A single tryptophan sits among a run of phenylalanines on the helices of a DUF3958 family protein from Listeria seeligeri. That protein is our target, and the binder is a 94-residue minibinder with three helices.

Target sequence: MNEQQETNERDRRIFERNEQNYHEFRFRQEALFKRLDQFWYRDREMNAFLDNHYQDLRHMDQRVIHDLEEQTNQLQKSKRQLADKEDECLHQRLASFREVQ

Starting binder: MEDEKELAKFKKELKKAIRILVKKNRAVFEEDSSPEGLILFFNFYKKFLDAMENLAEDFRKSDDSGKEEEEVDELLEALKSFKRLLKEFKKKAR

Co-folded model of the target and the binder:
């Protein structure tokens, strides 16, 4: 019981950290590509190449975040199932205690 | 004058290297989001950043001009900052 709850809470903290890191990652990625566009200022061919490459990277990033979101949904489902089992166990204990009294 | 030609030559060489690198690694963008596909994606991302950083560092070591150095230094700072973030993100995504 406590070991399972500690594992779920650790996984939740890992996911929240990853989501925060992903926001920072996207922000820094955009900043990097703006810097690259300035480095080749007035080079239209290179700017177009960089913009296309940036969009390719953004599509891959979106697939990564989708996988992270799905992992979170599975952890939340497991947490609800554990909470439901704990509530059931608690009600059975209370019912047993009243019968003895 | 010589400094401006050296920087222009560096930008041309870096452009060429980046275009070749991305072209050779087009298959990375065709991979799915499997663990193997994500490893290939992050390895390519690192290669892309390393290529720019290594060439910029080589240019800085060979260049005695101070005037063009600021633009290259800003590129290097942005690359190094992003590489640190990529390393942390890759470590936590495993």
């Amino acid at each position: 019981m406590n070991e399972q709850q500690e594992t779920n809470e650790r996984d939740r903290r890992i996911f929240e950290r990853n989501e925060q890191n992903y926001h920072e990652f996207r922000f820094r990625q955009e900043a990097l590509f703006k810097r690259l566009d300035q480095f080749w200022y007035r080079d239209r061919e290179m700017n177009a190449f960089l913009d296309n490459h940036y969009q390719d990277l953004r599509h891959m990033d979106q697939r990564v975040i989708h996988d992270l979101e799905e992992q979170t949904n599975q952890l939340q489902k497991s947490k609800r199932q554990l909470a439901d089992k704990e509530d059931e166990c608690l009600h059975q204990r209370l019912a047993s205690f009243r019968e003895v009294q | 004058m010589e400094d401006e030609k050296e920087l222009a030559k560096f930008k041309k060489e870096l452009k060429k290297a980046i275009r070749i690198l991305v072209k050779k690694n087009r298959a990375v963008f065709e991979e799915d989001s499997s663990p193997e596909g994500l490893i290939l994606f992050f390895n390519f991302y690192k290669k892309f950043l390393d290529a720019m950083e290594n060439l910029a560092e080589d240019f800085r070591k060979s260049d005695d001009s101070g005037k063009e150095e600021e633009e290259v230094d800003e590129l290097l700072e942005a690359l190094k900052s992003f590489k640190r973030l990529l390393k942390e993100f890759k470590k936590k995504a495993r």

All structures and effects on binding here are computed, and none has been tested experimentally. Each round makes changes to the parent sequence, the best binder so far.

## Round 1: V22F+R26S+M52F+F82Y

Binder Val22 rests on the target's Phe49 and His53, Arg26 pairs with Asp56, Met52 touches Leu36, and Phe82 sits against Phe25, Arg28, Gln29 and Leu32. Which way does binding move with V22F+R26S+M52F+F82Y?

Prediction: Sharply downward.

No reliable pose emerges. Added bulk and a lost salt bridge are both plausible causes, but cannot be separated.

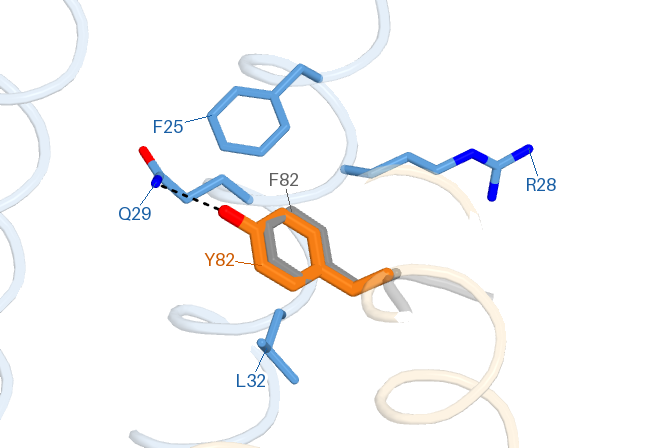
F82Y near target Phe25, Arg28, Gln29 and Leu32, with the old side chain gray, the new one orange and target residues blue. Throughout, dashed lines are the polar contacts of just the one model drawn; the discussion ignores those that don't recur across predictions.

## Round 2: L75M

Leu75, on the binder's third helix, lies against target Phe39. Is L75M expected to increase affinity?

Prediction: No, a large decrease is expected.

The complex has no dependable arrangement. Methionine is also hydrophobic, and the contacts do not explain so large an effect.

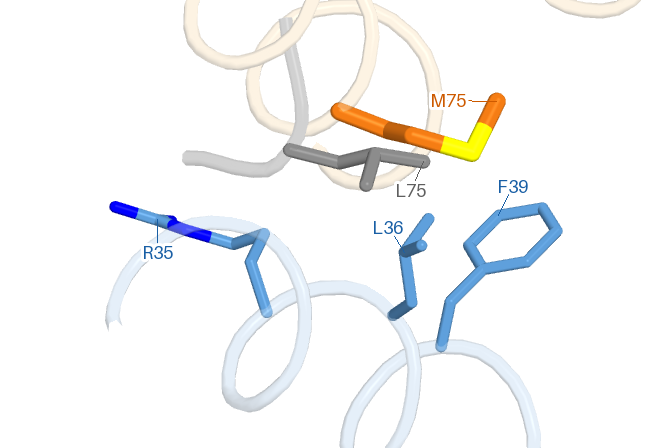
L75M beside target Arg35, Leu36 and Phe39.

## Round 3: R19D

Arg19, on the binder's first helix, forms a salt bridge with target Glu45 and leans on Phe49. Does R19D weaken the interaction?

Prediction: No, it tightens considerably.

Asp19 still touches Phe49 and hydrogen bonds to target His53. The binder shifts: its Leu7 reaches target Phe39 and Trp40, and its Phe10 gains Trp40, while its Lys11 lets go of Phe39. The short carboxylate may favor a better seating of the whole helix. R19D joins the parent sequence.

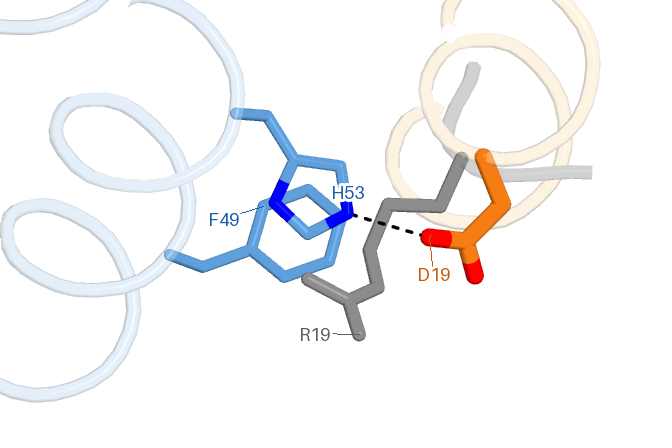
R19D with target Phe49 and His53, the old binder overlaid on the new pose.

## Round 4: L7S

Binder Leu7 now lies against target Phe39 and Trp40. How does L7S affect the bound state?

Prediction: It is essentially unaltered.

Ser7 makes no lasting contact, and binder Leu14 loses target Met46. Packing at this end of the helix appears dispensable. The parent sequence keeps leucine.

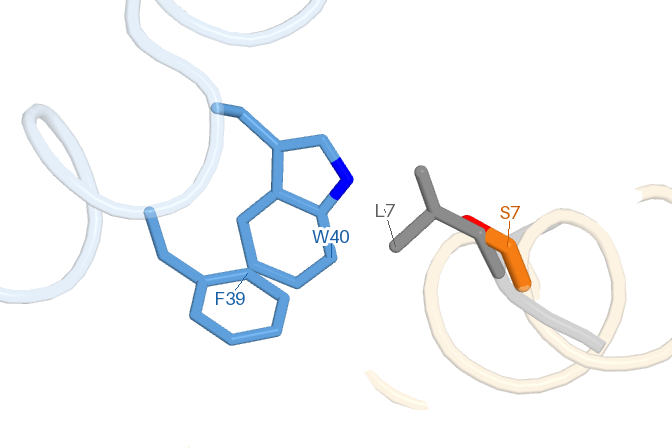
L7S beside target Phe39 and Trp40.

## Round 5: K92G

Near the binder's C-terminus, Lys92 touches target Arg17 and makes a backbone hydrogen bond with it. In which direction does K92G move binding?

Prediction: Neither; it stays about flat.

Gly92 only grazes Arg17, suggesting that this peripheral contact contributes little. The change is not kept.

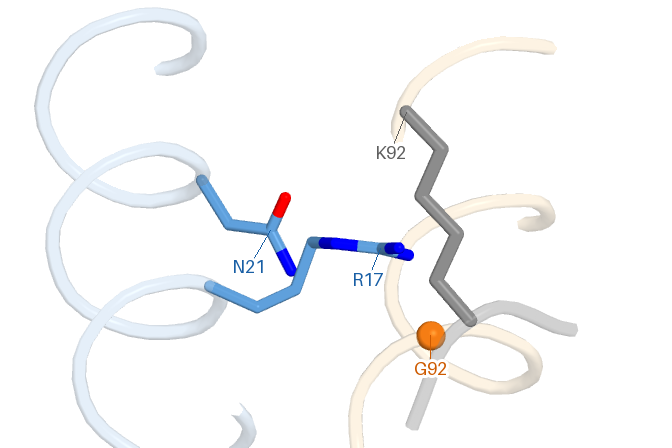
K92G near target Arg17 and Asn21.

## Round 6: F29Q+P35R+F59N+S81A

Binder Phe29 covers the target's Met60 and Val64, Pro35 meets Phe15, Phe59 meets Phe39, and Ser81 hydrogen bonds to Arg28. Should F29Q+P35R+F59N+S81A raise affinity?

Prediction: No, a decrease is expected.

Gln29 stays on Met60 and hydrogen bonds to its backbone, but Arg35, Asn59 and Ala81 merely brush the target. Other binder residues pick up Phe39, apparently without making up for the lost nonpolar packing and Arg28 bonds.

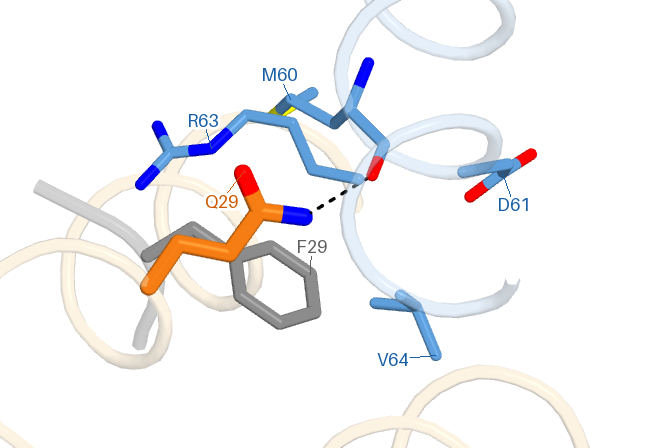
F29Q with target Met60, Asp61, Arg63 and Val64, the old binder overlaid on the new pose.

## Round 7: K11D+L14E+I18T+F59Q

Binder Lys11 and Leu14 both lie on target Trp40 and Met46, and the lysine also pairs with Asp43 and Glu45. Binder Ile18 touches the target's Phe33, Phe49 and His53, and Phe59 touches Phe39. Does K11D+L14E+I18T+F59Q weaken the interaction?

Prediction: Yes, it does.

The pose moves, and Asp11 and Glu14 disengage. Thr18 holds only Phe49, while Gln59 retains Phe39. New negative charges probably suit this greasy, acid-edged patch poorly, though no single change can be blamed.

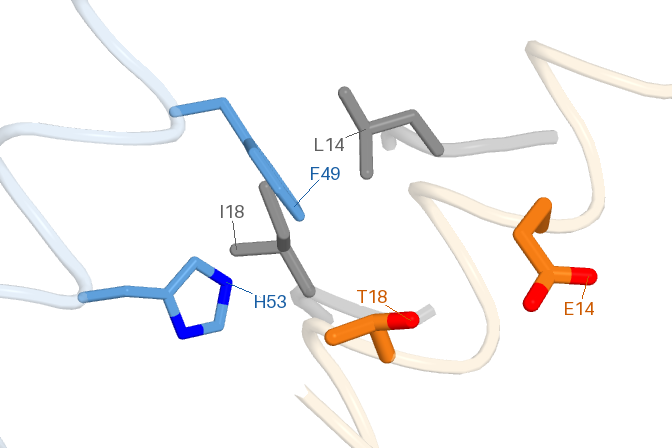
I18T and L14E with target Phe49 and His53, the old binder overlaid on the new pose.

## Round 8: F10Y+I18V+N25G+L85I

Binder Phe10 sits on the target's Phe39 and Trp40, Ile18 on Phe33, Phe49 and His53, Asn25 on Leu57 and Met60, and Leu85 on Glu24 and Arg28. What does F10Y+I18V+N25G+L85I do to the bound state?

Prediction: It is stabilised.

Tyr10 keeps both aromatic partners, Val18 retains Phe49 and His53, Gly25 skims Met60, and Ile85 holds Arg28. Binder Leu86 gains target Phe25, and binder Ala93 makes a backbone hydrogen bond with target Asn18. Smaller side chains may let the helices settle, but the credit belongs to the group. All four changes enter the parent sequence.

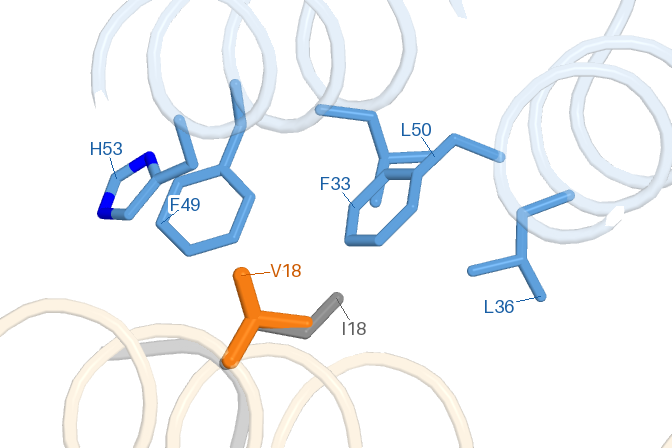
I18V among target Phe33, Leu36, Phe49, Leu50 and His53.

## Round 9: L7W+V18M+D32N+P35V

Binder Leu7 touches the target's Phe39 and Trp40, Val18 touches Phe49 and His53, and Pro35 touches Phe15. Asp32, in a binder loop, has no regular partner. Where does binding go with L7W+V18M+D32N+P35V?

Prediction: Steeply downward.

Trp7 keeps the same partners and Met18 adds target Phe33 and Leu50, so wider contact is no guarantee of improvement. Asn32 remains free. Val35 leaves Phe15, and binder Ser33 loses its hydrogen bond to target Asp67, hinting at a disturbed entry to the second helix.

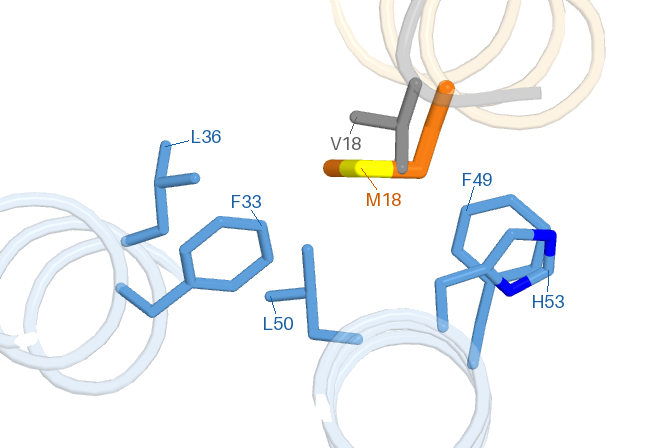
V18M among target Phe33, Leu36, Phe49, Leu50 and His53.

## Round 10: R26D+S33D+F82V+F89Y

Binder Arg26 pairs with target Asp56, and Ser33 touches Val64 and bonds to Asp67. Binder Phe82 and Phe89 flank target Phe25. Is R26D+S33D+F82V+F89Y expected to improve affinity?

Prediction: No, a large drop is expected.

No trustworthy pose is found. Both new aspartates replace partners of target aspartates, so repulsion is a reasonable suspect, as is the lost ring at binder position 82.

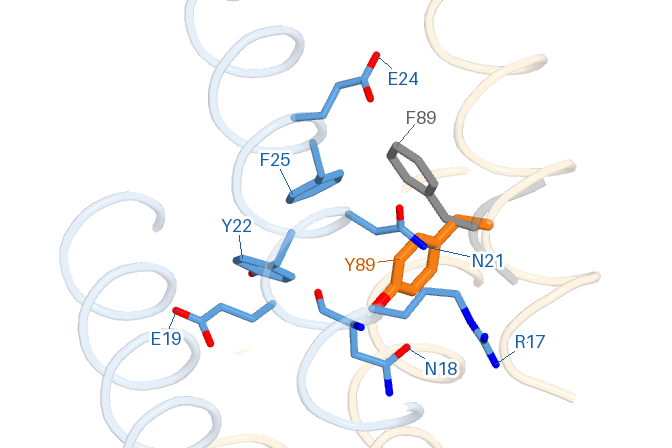
F89Y near target Asn21, Tyr22, Glu24 and Phe25, the variant overlaid on the parent's pose.

## Round 11: V18D+E31Y+F89E+A93Y

Binder Val18 meets target Phe49 and His53, while Glu31 has no steady partner. Binder Phe89 lies along target Asn21, Glu24 and Phe25, and Ala93 makes its backbone bond with Asn18. Does V18D+E31Y+F89E+A93Y loosen the interaction?

Prediction: Yes, greatly.

Asp18 hydrogen bonds to His53, Glu89 lies on target Tyr22 and Phe25, and both new tyrosines make only glancing contact. The binder shifts, and its Leu7 and Tyr10 lose target Phe39. Placing carboxylates against aromatic rings likely costs more than the hydrogen bond repays.

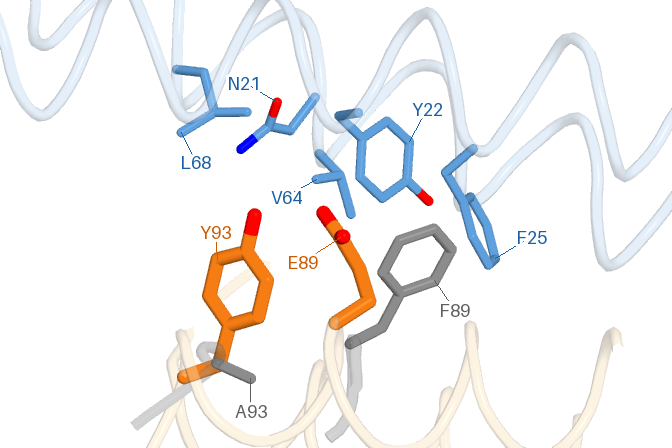
F89E and A93Y with target Asn21, Tyr22, Phe25, Val64 and Leu68, the old binder overlaid on the new pose.

## Round 12: F82L

Phe82, on the binder's third helix, nestles among target Phe25, Arg28, Gln29 and Leu32. How would you characterise the impact of F82L on the bound state?

Prediction: It is destabilised.

The pose shifts, carrying Leu82 over to target Asn18, Asn21 and Tyr22, and binder Phe41 and Phe42 lose Phe25. The phenyl ring seems to hold the binder in register in a way leucine cannot.

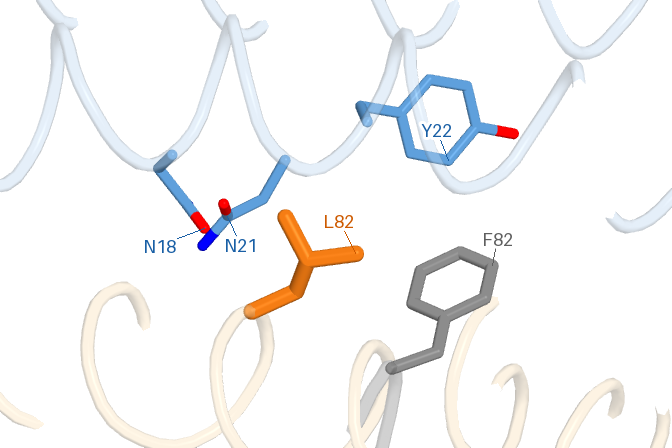
F82L with target Asn18, Asn21 and Tyr22, the old binder overlaid on the new pose.

## Round 13: L7I+F48Y+M52Q+L86P

Binder Leu7 contacts the target's Phe39 and Trp40, Phe48 grazes Leu32 and Phe33, Met52 rests on Leu32 and Leu36, and Leu86 meets Phe25. Which way does L7I+F48Y+M52Q+L86P push binding?

Prediction: Far downward.

The binder finds no convincing placement. Proline may break its third helix, and glutamine brings a polar group to a pair of leucines, but neither effect is isolated.

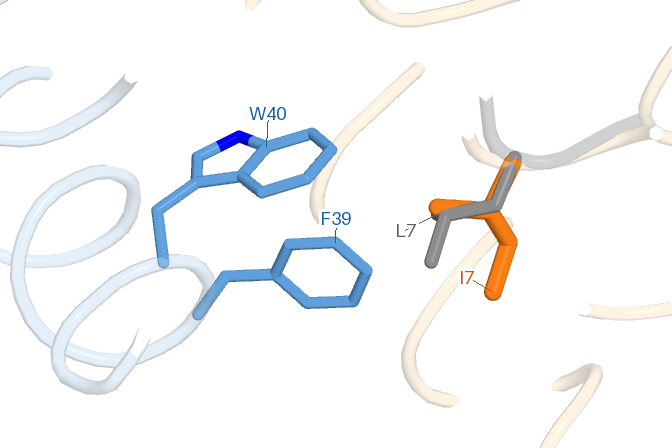
L7I beside target Phe39 and Trp40.

## Round 14: R26K+E71G+E74N+K92G

Binder Arg26 and Glu74 form salt bridges with target Asp56 and Arg35, respectively. Binder Glu71 touches target Phe39, and Lys92 touches Arg17. Should R26K+E71G+E74N+K92G increase affinity?

Prediction: No, a steep decrease is expected.

Both bridges disappear: Lys26 turns to target Met60, and Asn74 scarcely reaches Arg35. Gly71 loses contact and Gly92 keeps very little. K92G alone was neutral in an earlier parent, so the other changes are the likelier causes.

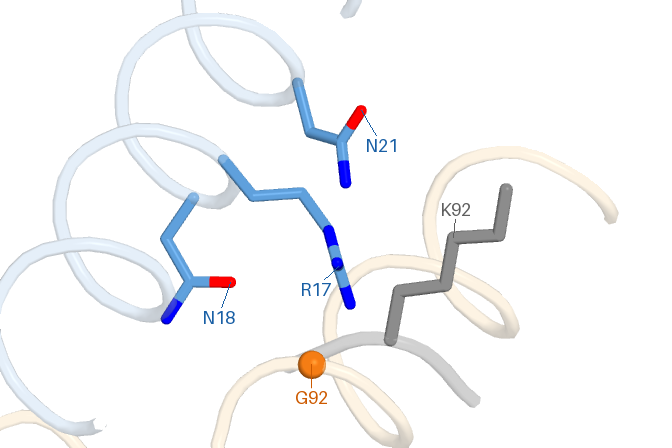
K92G near target Arg17, Asn18 and Asn21.

## Round 15: L38Y

Leu38, on the binder's second helix, fits against target Asn18 and Tyr22. Does L38Y weaken the interaction?

Prediction: Yes, severely.

Tyr38 lands on target Val64 instead. Binder Ser33 loses its bond to Asp67, and distant binder Glu68 and Glu71 lose Phe39. The larger ring probably does not fit where leucine did.

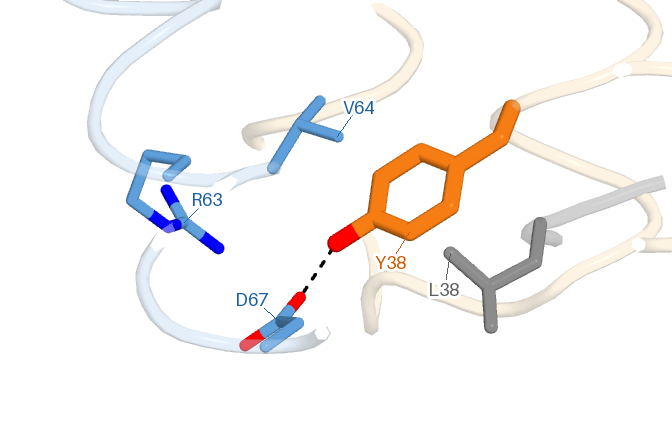
L38Y with target Arg63, Val64 and Asp67, the old binder overlaid on the new pose.

## Round 16: K11I

Binder Lys11 stretches across target Trp40 and Met46 and forms salt bridges with Asp43 and Glu45. What becomes of the bound state with K11I?

Prediction: It is strongly destabilised.

No credible pose remains. Lysine offers both a nonpolar stem and a positive tip, and isoleucine presumably lacks the reach and charge this spot needs.

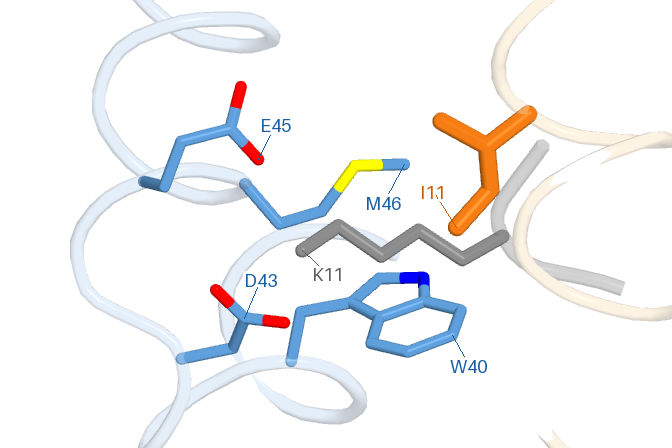
K11I near target Trp40, Asp43, Glu45 and Met46, the variant overlaid on the parent's pose.

## Round 17: L7V

Binder Leu7, early in the first helix, still touches target Phe39 and Trp40. In which direction does binding move with L7V?

Prediction: Nowhere much; it stays level.

Val7 has no persistent contact, like serine before it, which again suggests this packing is optional. Leucine stays.

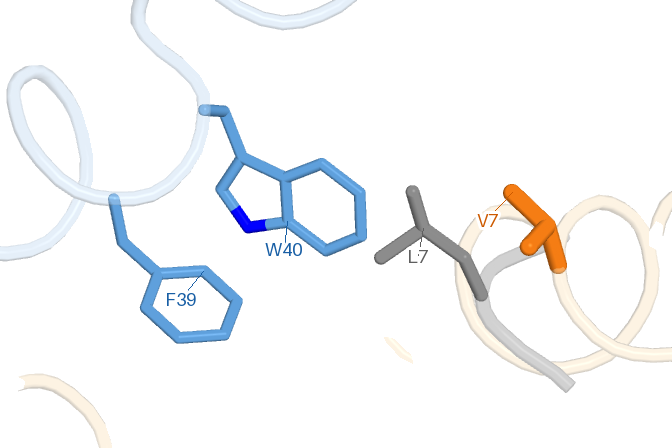
L7V beside target Phe39 and Trp40.

## Round 18: M52V

Met52, on the binder's second helix, spans target Leu32 and Leu36. Is M52V expected to increase affinity?

Prediction: No, a large decrease is expected.

Val52 no longer holds either leucine, and binder Tyr10, Leu38 and Phe41 lose contacts too. Valine is probably too short, and its branching also suits a helix less well.

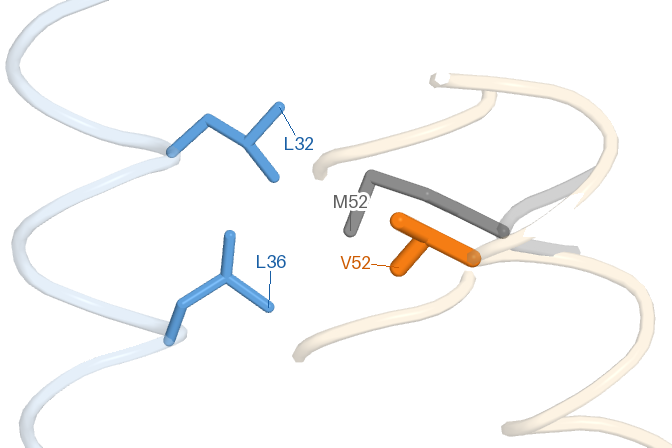
M52V beside target Leu32 and Leu36.

## What the target wants

The best design comes from round 8 and carries F10Y+I18V+R19D+N25G+L85I. It is predicted to bind far better than the starting binder.

Final binder: MEDEKELAKYKKELKKAVDILVKKGRAVFEEDSSPEGLILFFNFYKKFLDAMENLAEDFRKSDDSGKEEEEVDELLEALKSFKRILKEFKKKAR

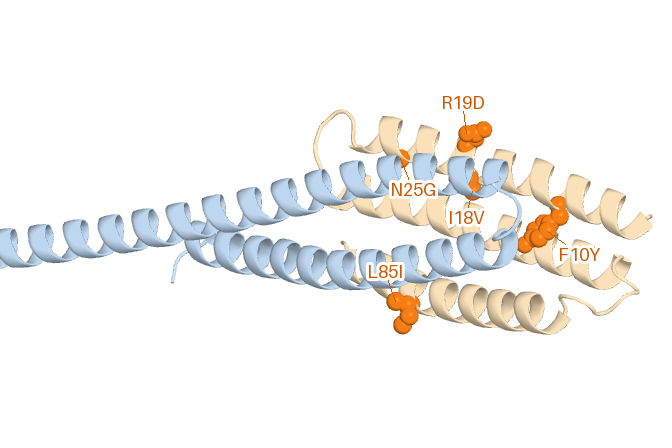
The final complex, with the target pale blue, the binder pale orange and side chains that differ from the start shown as orange spheres.

The predictions favor a long nonpolar face with well-matched side chains. Single changes support the binder's phenylalanine at 82 beside target Phe25, a long methionine at 52 over Leu32 and Leu36, and leucine rather than tyrosine at 38 against Tyr22. They also support lysine at binder position 11, crossing Trp40 toward Asp43 and Glu45, and aspartate at 19, facing His53.

Evidence from grouped changes is less certain. It favors an aromatic residue at binder position 10, nonpolar ones at 14, 18, 29 and 89, and the salt bridges from binder Arg26 to target Asp56 and binder Glu74 to target Arg35. Binder positions 7 and 92 appear to tolerate smaller residues.

The predictions argue against acids facing the target's acidic or aromatic patches, proline within a helix, and shortening the main anchors. Even mild swaps deserve caution, as L75M showed in the starting design.